Mutations in a minibinder against UPF0147 protein KGY66_07345

Target, UPF0147 protein KGY66_07345 from a Thermoplasmatota archaeon: MTDVDEKLKDVCKLMDEIKEDNSIPRNIREGADECNELLLESNDELDVRIASSIFKLQDLADDPNIPLHGRTLIWNVISKLESIKEEESS

Starting minibinder, 91 residues: SLDREARRKGRNLVPFAVEYLDDIRRYGDVNLDVLRALLRALKQAFRRQKRILRAGASEDPADTRRIIRNLDEIIDDTEEMLAALEAAAAQ

Computed backbone of the complex, before any changes:
């Protein structure tokens, strides 16, 4: 398992908090699961997988029905993905 | 339209940032990485709205100007909060 794969798995664990929180709308929880698939199962290059996931997460965070703690969790995931992108590009 | 969607994203980001900063003030619990990512997103939205306005591409320039003003104000608040928290962490 590479260092990048470990970082991505850690992000997916954080995403699991979204998926398991019943106070977060079902469509948001399903969207988080799709992001895990993009990060772990896509054949695309790392930067494309990260960018696609960030774009989707930002769209999920715009949902007016999501509670504050859920939007904060989404932004925490985004911040981790941006960190991975920066570390791997420098 | 791309303009309408960009304005929607800018409008939605401001109240989240306001709530997040208020939550930090109230409870004192903060993730600095989240705050930094939020600040970057606010600045990106600000620049995008200014670019759309200057290019004459806004379907509602008054709304675009309002969003720019709101983003500018919350960016200032977020930068001030971040600077204070970073100074405290350095002690």
């Amino acid at each position: 398992m590479t260092d990048v794969d470990e970082k991505l798995k850690d992000v997916c664990k954080l995403m699991d908090e979204i998926k398991e929180d019943n106070s977060i709308p079902r469509n948001i929880r399903e969207g988080a699961d799709e992001c895990n698939e993009l990060l772990l199962e896509s054949n695309d290059e790392l930067d494309v997988r990260i960018a696609s996931s960030i774009f989707k997460l930002q769209d999920l965070a715009d949902d007016p029905n999501i509670p504050l703690h859920g939007r904060t969790l989404i932004w925490n995931v985004i911040s981790k993905l941006e960190s991975i992108k920066e570390e791997e590009s420098s | 339209s791309l303009d309408r969607e960009a304005r929607r994203k800018g409008r939605n980001l401001v109240p989240f940032a306001v709530e997040y900063l208020d939550d930090i003030r109230r409870y004192g619990d903060v993730n600095l990485d989240v705050l930094r990512a939020l600040l970057r997103a606010l600045k990106q939205a600000f620049r995008r709205q200014k670019r759309i306005l200057r290019a004459g591409a806004s379907e509602d320039p008054a709304d675009t100007r309002r969003i720019i003003r709101n983003l500018d104000e919350i960016i200032d608040d977020t930068e001030e909060m971040l600077a204070a928290l970073e100074a405290a962490a350095a002690q």

The site lay on the target's helices. It combined nonpolar residues (A61, L68, W75, I78), polar ones (Q58, T72, N76, S79), acids (D59, D62, E82) and the basic R71. All structures and binding changes were computed, and none was measured at the bench. Each mutant was made from the incumbent, the best binder design up to that point.

1. Judged against the starting design, N12R conferred diminished predicted binding. It replaced a small amide in helix 1 with a long, positive side chain. Neither design could be placed reliably on the target, so no contact explained the loss.

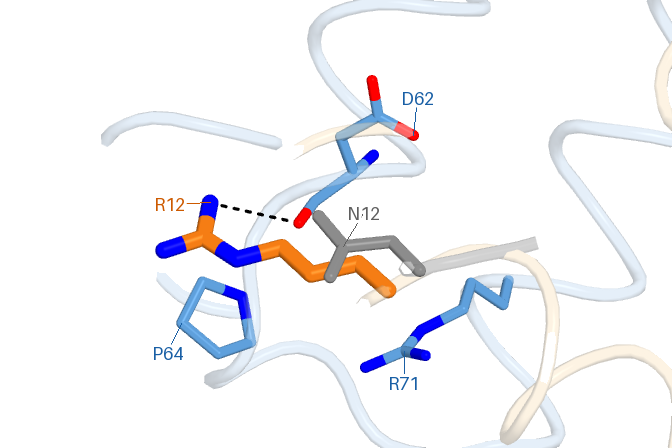
Binder mutation N12R with target D62, P64 and R71; close-ups show the old side chain in gray, the new one in orange and target residues in blue. Dashes in these pictures mark polar contacts in a single prediction; the description keeps to bonds found in a majority of the models.

2. When R8M was modeled, the complex was essentially unaffected. Exchanging a positive charge in helix 1 for a flexible, nonpolar side chain left the binder's position uncertain, and the starting design stayed the incumbent.

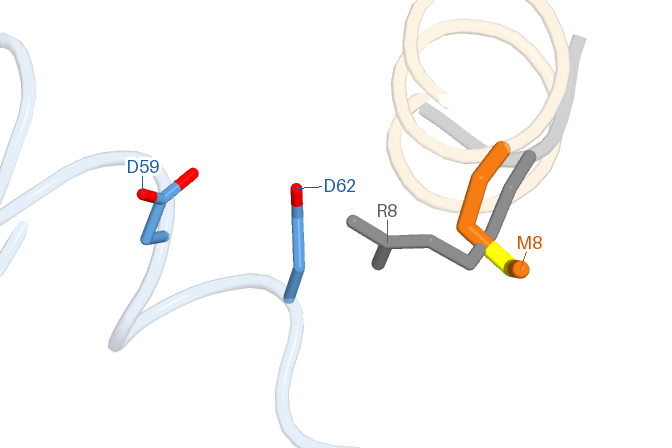
R8M with target D59 and D62.

3. Y20E yielded a binder predicted to grip the target less firmly than the incumbent. An aromatic ring in helix 1 gave way to an acid, but without a dependable model of the complex the cause remained open.

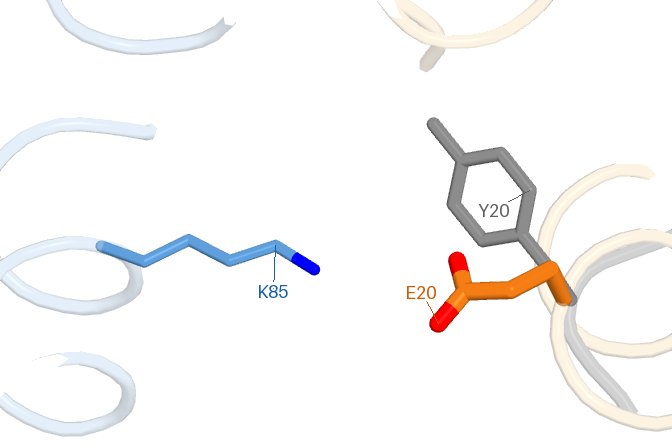
Y20E with target K85, the old binder overlaid on the new pose.

4. The L13F/E19F/A41V mutant was predicted to bind worse. It added two aromatic rings to helix 1 and a branched side chain to helix 2. The extra hydrophobic surface produced no defined binding mode, and none of the mutations was kept.

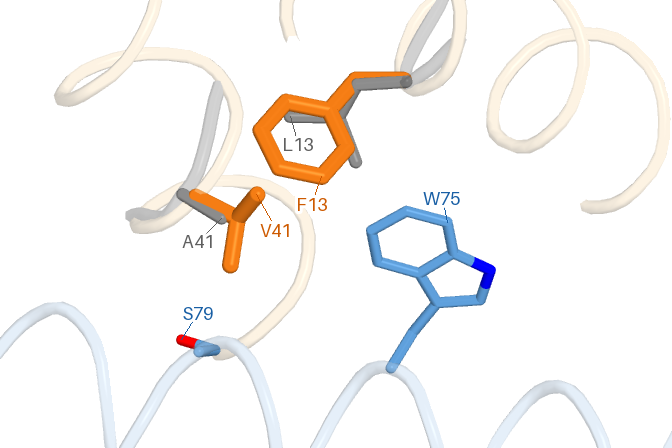
A41V and L13F with target W75 and S79, the old binder overlaid on the new pose.

5. With F16L, the binder was expected to grip the target worse. Leucine kept this helix 1 position nonpolar while removing its ring. The docking was still too uncertain to interpret.

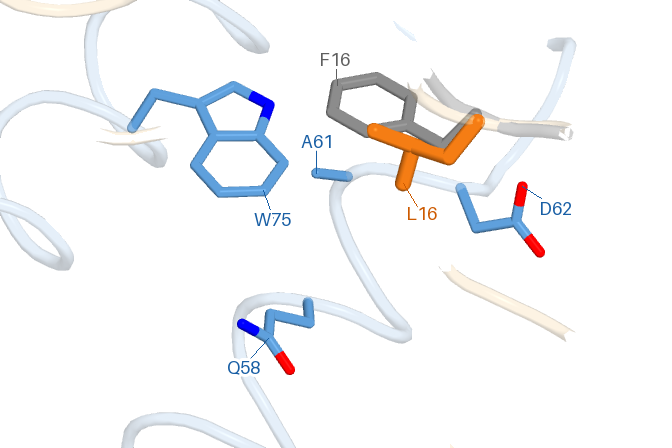
F16L with target Q58, A61, D62 and W75, the old binder overlaid on the new pose.

6. F16Y weakened predicted binding. Here the ring stayed and gained a hydroxyl, but again there were no trustworthy contacts to compare. The starting design remained the incumbent.

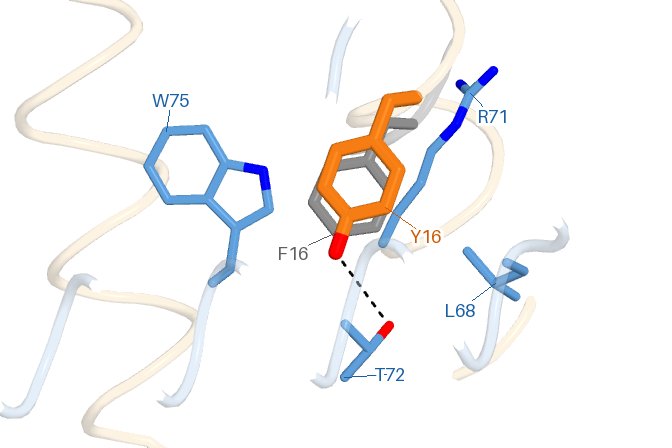
F16Y with target L68, R71, T72 and W75.

7. Judged against the incumbent, D23H conferred greatly improved predicted binding. The binder now took up a well-defined position, with H23 in helix 1 resting against target L68. Aspartate is costly to strip of water beside a leucine, whereas a largely neutral histidine ring can lie against one, which may explain the gain. D23H was carried forward.

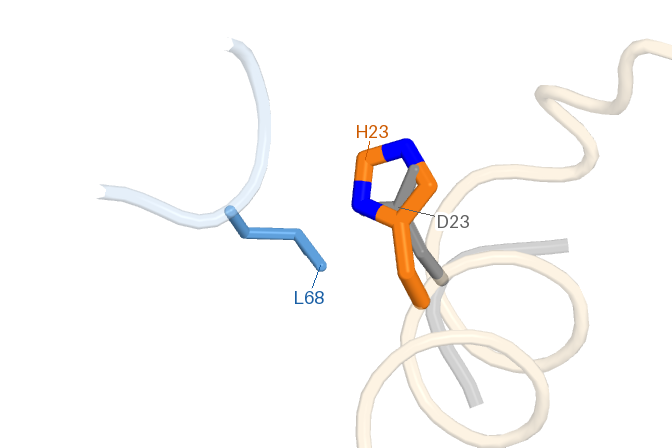
D23H with target L68.

8. When V34L was modeled, the complex was strongly destabilized. In the incumbent, V34 of helix 2 sat against target T72, W75 and N76; with leucine, the binder no longer had a reliable placement. This spot probably suited a compact side chain and lacked room for leucine's longer reach. Valine was retained.

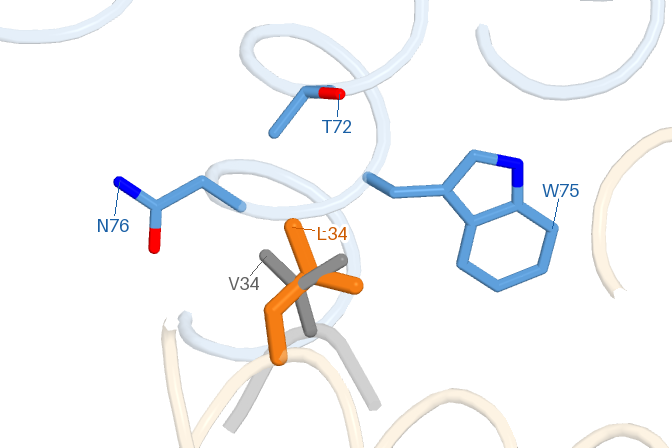
V34L with target T72, W75 and N76.

9. N12S/L13A/V34I yielded a binder predicted to grip less firmly than the incumbent. In helix 1, N12 had only grazed target D62, whereas S12 lay against it and formed a hydrogen bond. Trimming L13 to alanine removed its contact with target W75, while I34 touched the same residues as valine had. Elsewhere, binder L38 reached target W75, binder Y20 left target T72, and binder D33 lost its salt bridge to target K80. The losses may have outweighed the gains, but no single mutation could be blamed. All three were dropped.

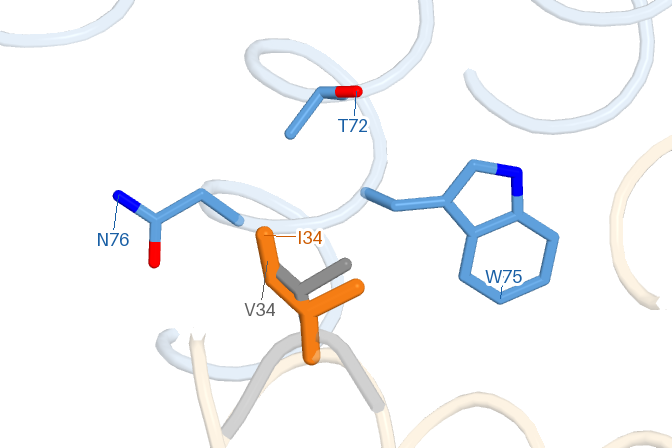
V34I with target T72, W75 and N76.

10. The P15S/F16Q/Q44E mutant was predicted to bind far better. F16 had lain against target L68, R71 and W75. Q16 kept the R71 contact, touched A61, and formed hydrogen bonds to the A61 backbone, D62 and W75. An amide can both donate and accept hydrogen bonds, so it plausibly suited this partly polar patch in a way that phenylalanine, leucine and tyrosine had not, although the last two were tried before D23H. Binder L38 also gained contact with target W75, while binder Y20 left target T72 and binder N31 lost its hydrogen bond to target N76. Positions 15 and 44 made no lasting target contact before or after, but removing a proline could have steadied helix 1, so the credit could not go to Q16 alone. All three mutations entered the incumbent.

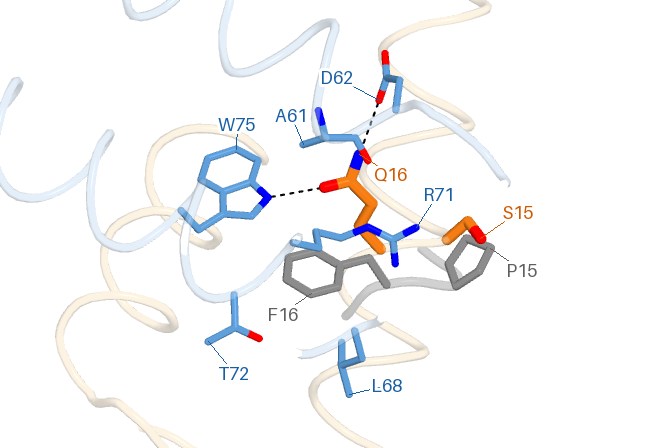
F16Q and P15S with target A61, D62, L68, R71, T72 and W75.

11. With N31L/L38Y/R40N, the binder's modeled grip was far worse, and its position became uncertain. In the incumbent, loop residue N31 had brushed target N76, while in helix 2, L38 had leaned on target W75 and R40 had paired with target E82. A short, neutral asparagine could not keep that salt bridge, and tyrosine may have crowded the tryptophan. These effects were not separated, and the mutant was discarded.

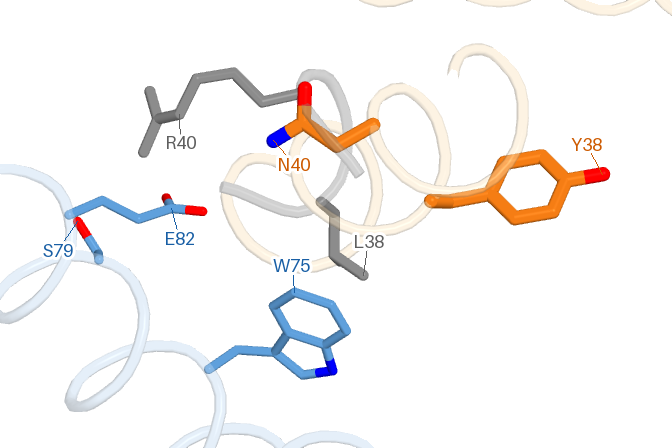
R40N and L38Y with target W75, S79 and E82, the mutant overlaid on the earlier design's pose.

12. A37Y strengthened predicted binding. The helix 2 alanine had touched target W75 and S79; tyrosine spread across W75, I78 and E82 and formed a hydrogen bond to Q58. Its ring probably covered nonpolar surface beyond a methyl group's reach while still offering a polar tip. Contacts from helix 1 changed too: N12 gained a hydrogen bond to target D62, Y20 met target L68, Q16 gave up target A61 and settled against W75, and L13 left W75. This mutant became the incumbent.

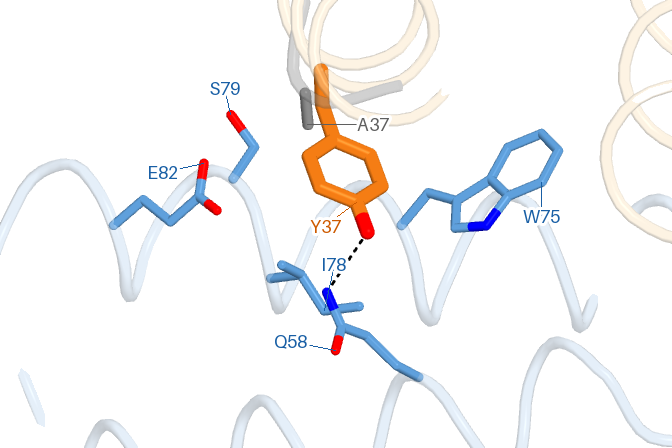
A37Y with target Q58, W75, I78, S79 and E82.

13. Judged against the incumbent, N12K conferred diminished binding in the model. Lysine lay against target D62, but replaced asparagine's hydrogen bond with one to the D62 backbone and formed no salt bridge. The salt bridges from binder R8 to target D62 and from binder K9 to target D59 disappeared, as did the hydrogen bond from binder Y37 to target Q58. The longer side chain seemed to disrupt a polar network that already served these target residues, and N12 was kept.

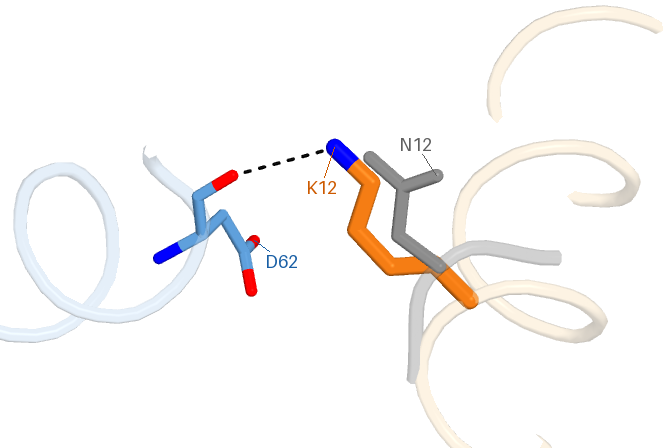
N12K with target D62.

14. When N12Q was modeled, the complex was destabilized. Like lysine, glutamine rested on target D62 and bonded to its backbone, and the same interactions of binder R8, K9 and Y37 were lost. Because glutamine is neutral and only one methylene longer than asparagine, length was a likelier cause than charge. The earlier N12R result was consistent with that reading. The incumbent stood.

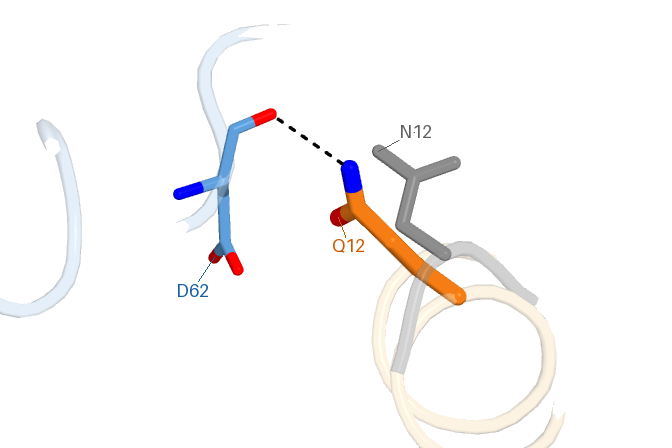
N12Q with target D62.

15. Y20F/N31D/Y37E yielded a binder predicted to grip far less firmly, with no dependable docking. Y20, which had touched target L68, T72 and W75, lost only its hydroxyl, and N31, at the fringe of target N76, became an acid. Y37E replaced the ring covering target W75 and I78 with a negative charge near target E82. That looked the most damaging change chemically, but it was not tested alone. None was kept.

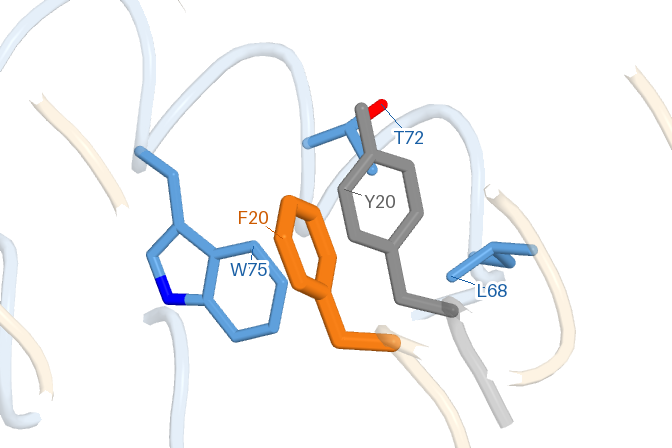
Y20F with target L68, T72 and W75, the mutant overlaid on the earlier design's pose.

16. The H23V mutant was predicted to bind worse. Valine still touched target L68, but binder Y20, one helical turn away, no longer did. Taken with the result for aspartate, this suggested that removing the charge was only part of histidine's benefit, and that its ring also helped hold Y20 against the leucine. H23 was retained.

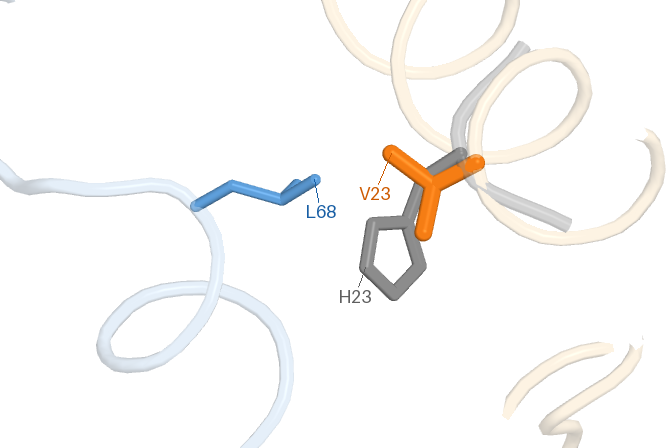
H23V with target L68.

The best design overall was mutant 12, which carried P15S/F16Q/D23H/A37Y/Q44E. It had a confidently modeled interface and was predicted to bind far better than the starting design.

Final sequence: SLDREARRKGRNLVSQAVEYLDHIRRYGDVNLDVLRYLLRALKEAFRRQKRILRAGASEDPADTRRIIRNLDEIIDDTEEMLAALEAAAAQ

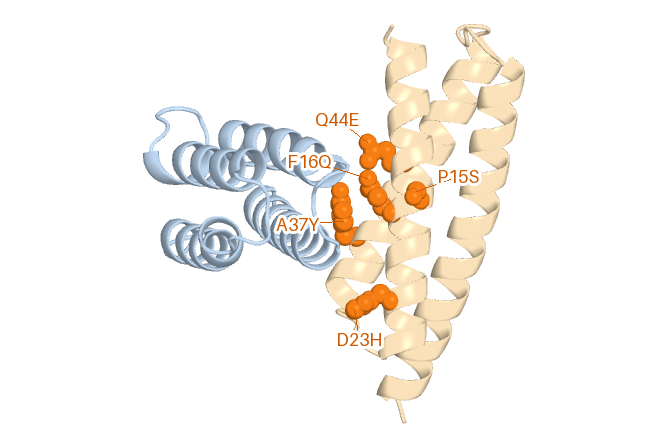
The whole final complex, with the target in pale blue, the binder in pale orange and side chains that differ from the start as orange spheres.

The predictions favored a binder that surrounded target W75 from both helices, using Q16, Y20, V34, Y37 and L38. They preferred a compact valine at binder position 34 and a large aromatic with a polar tip at 37, reaching target I78 and Q58. At 16, a hydrogen-bonding amide was favored, at least together with P15S/Q44E. Target L68 was covered by binder E19, Y20 and H23, and the histidine ring did better than either an acid or valine.

Around this core, the favored design matched the target's charges: binder R8 with D62, K9 with D59, E19 with R71 and R40 with E82, while a short amide at binder position 12 bonded to target D62. The predictions argued against longer side chains at 12, leucine at 34 and acids at 20 or 23. Less certainly, since these came with other mutations, they also argued against an acid at 37, a bulkier residue at 38 and loss of the positive charge at 40.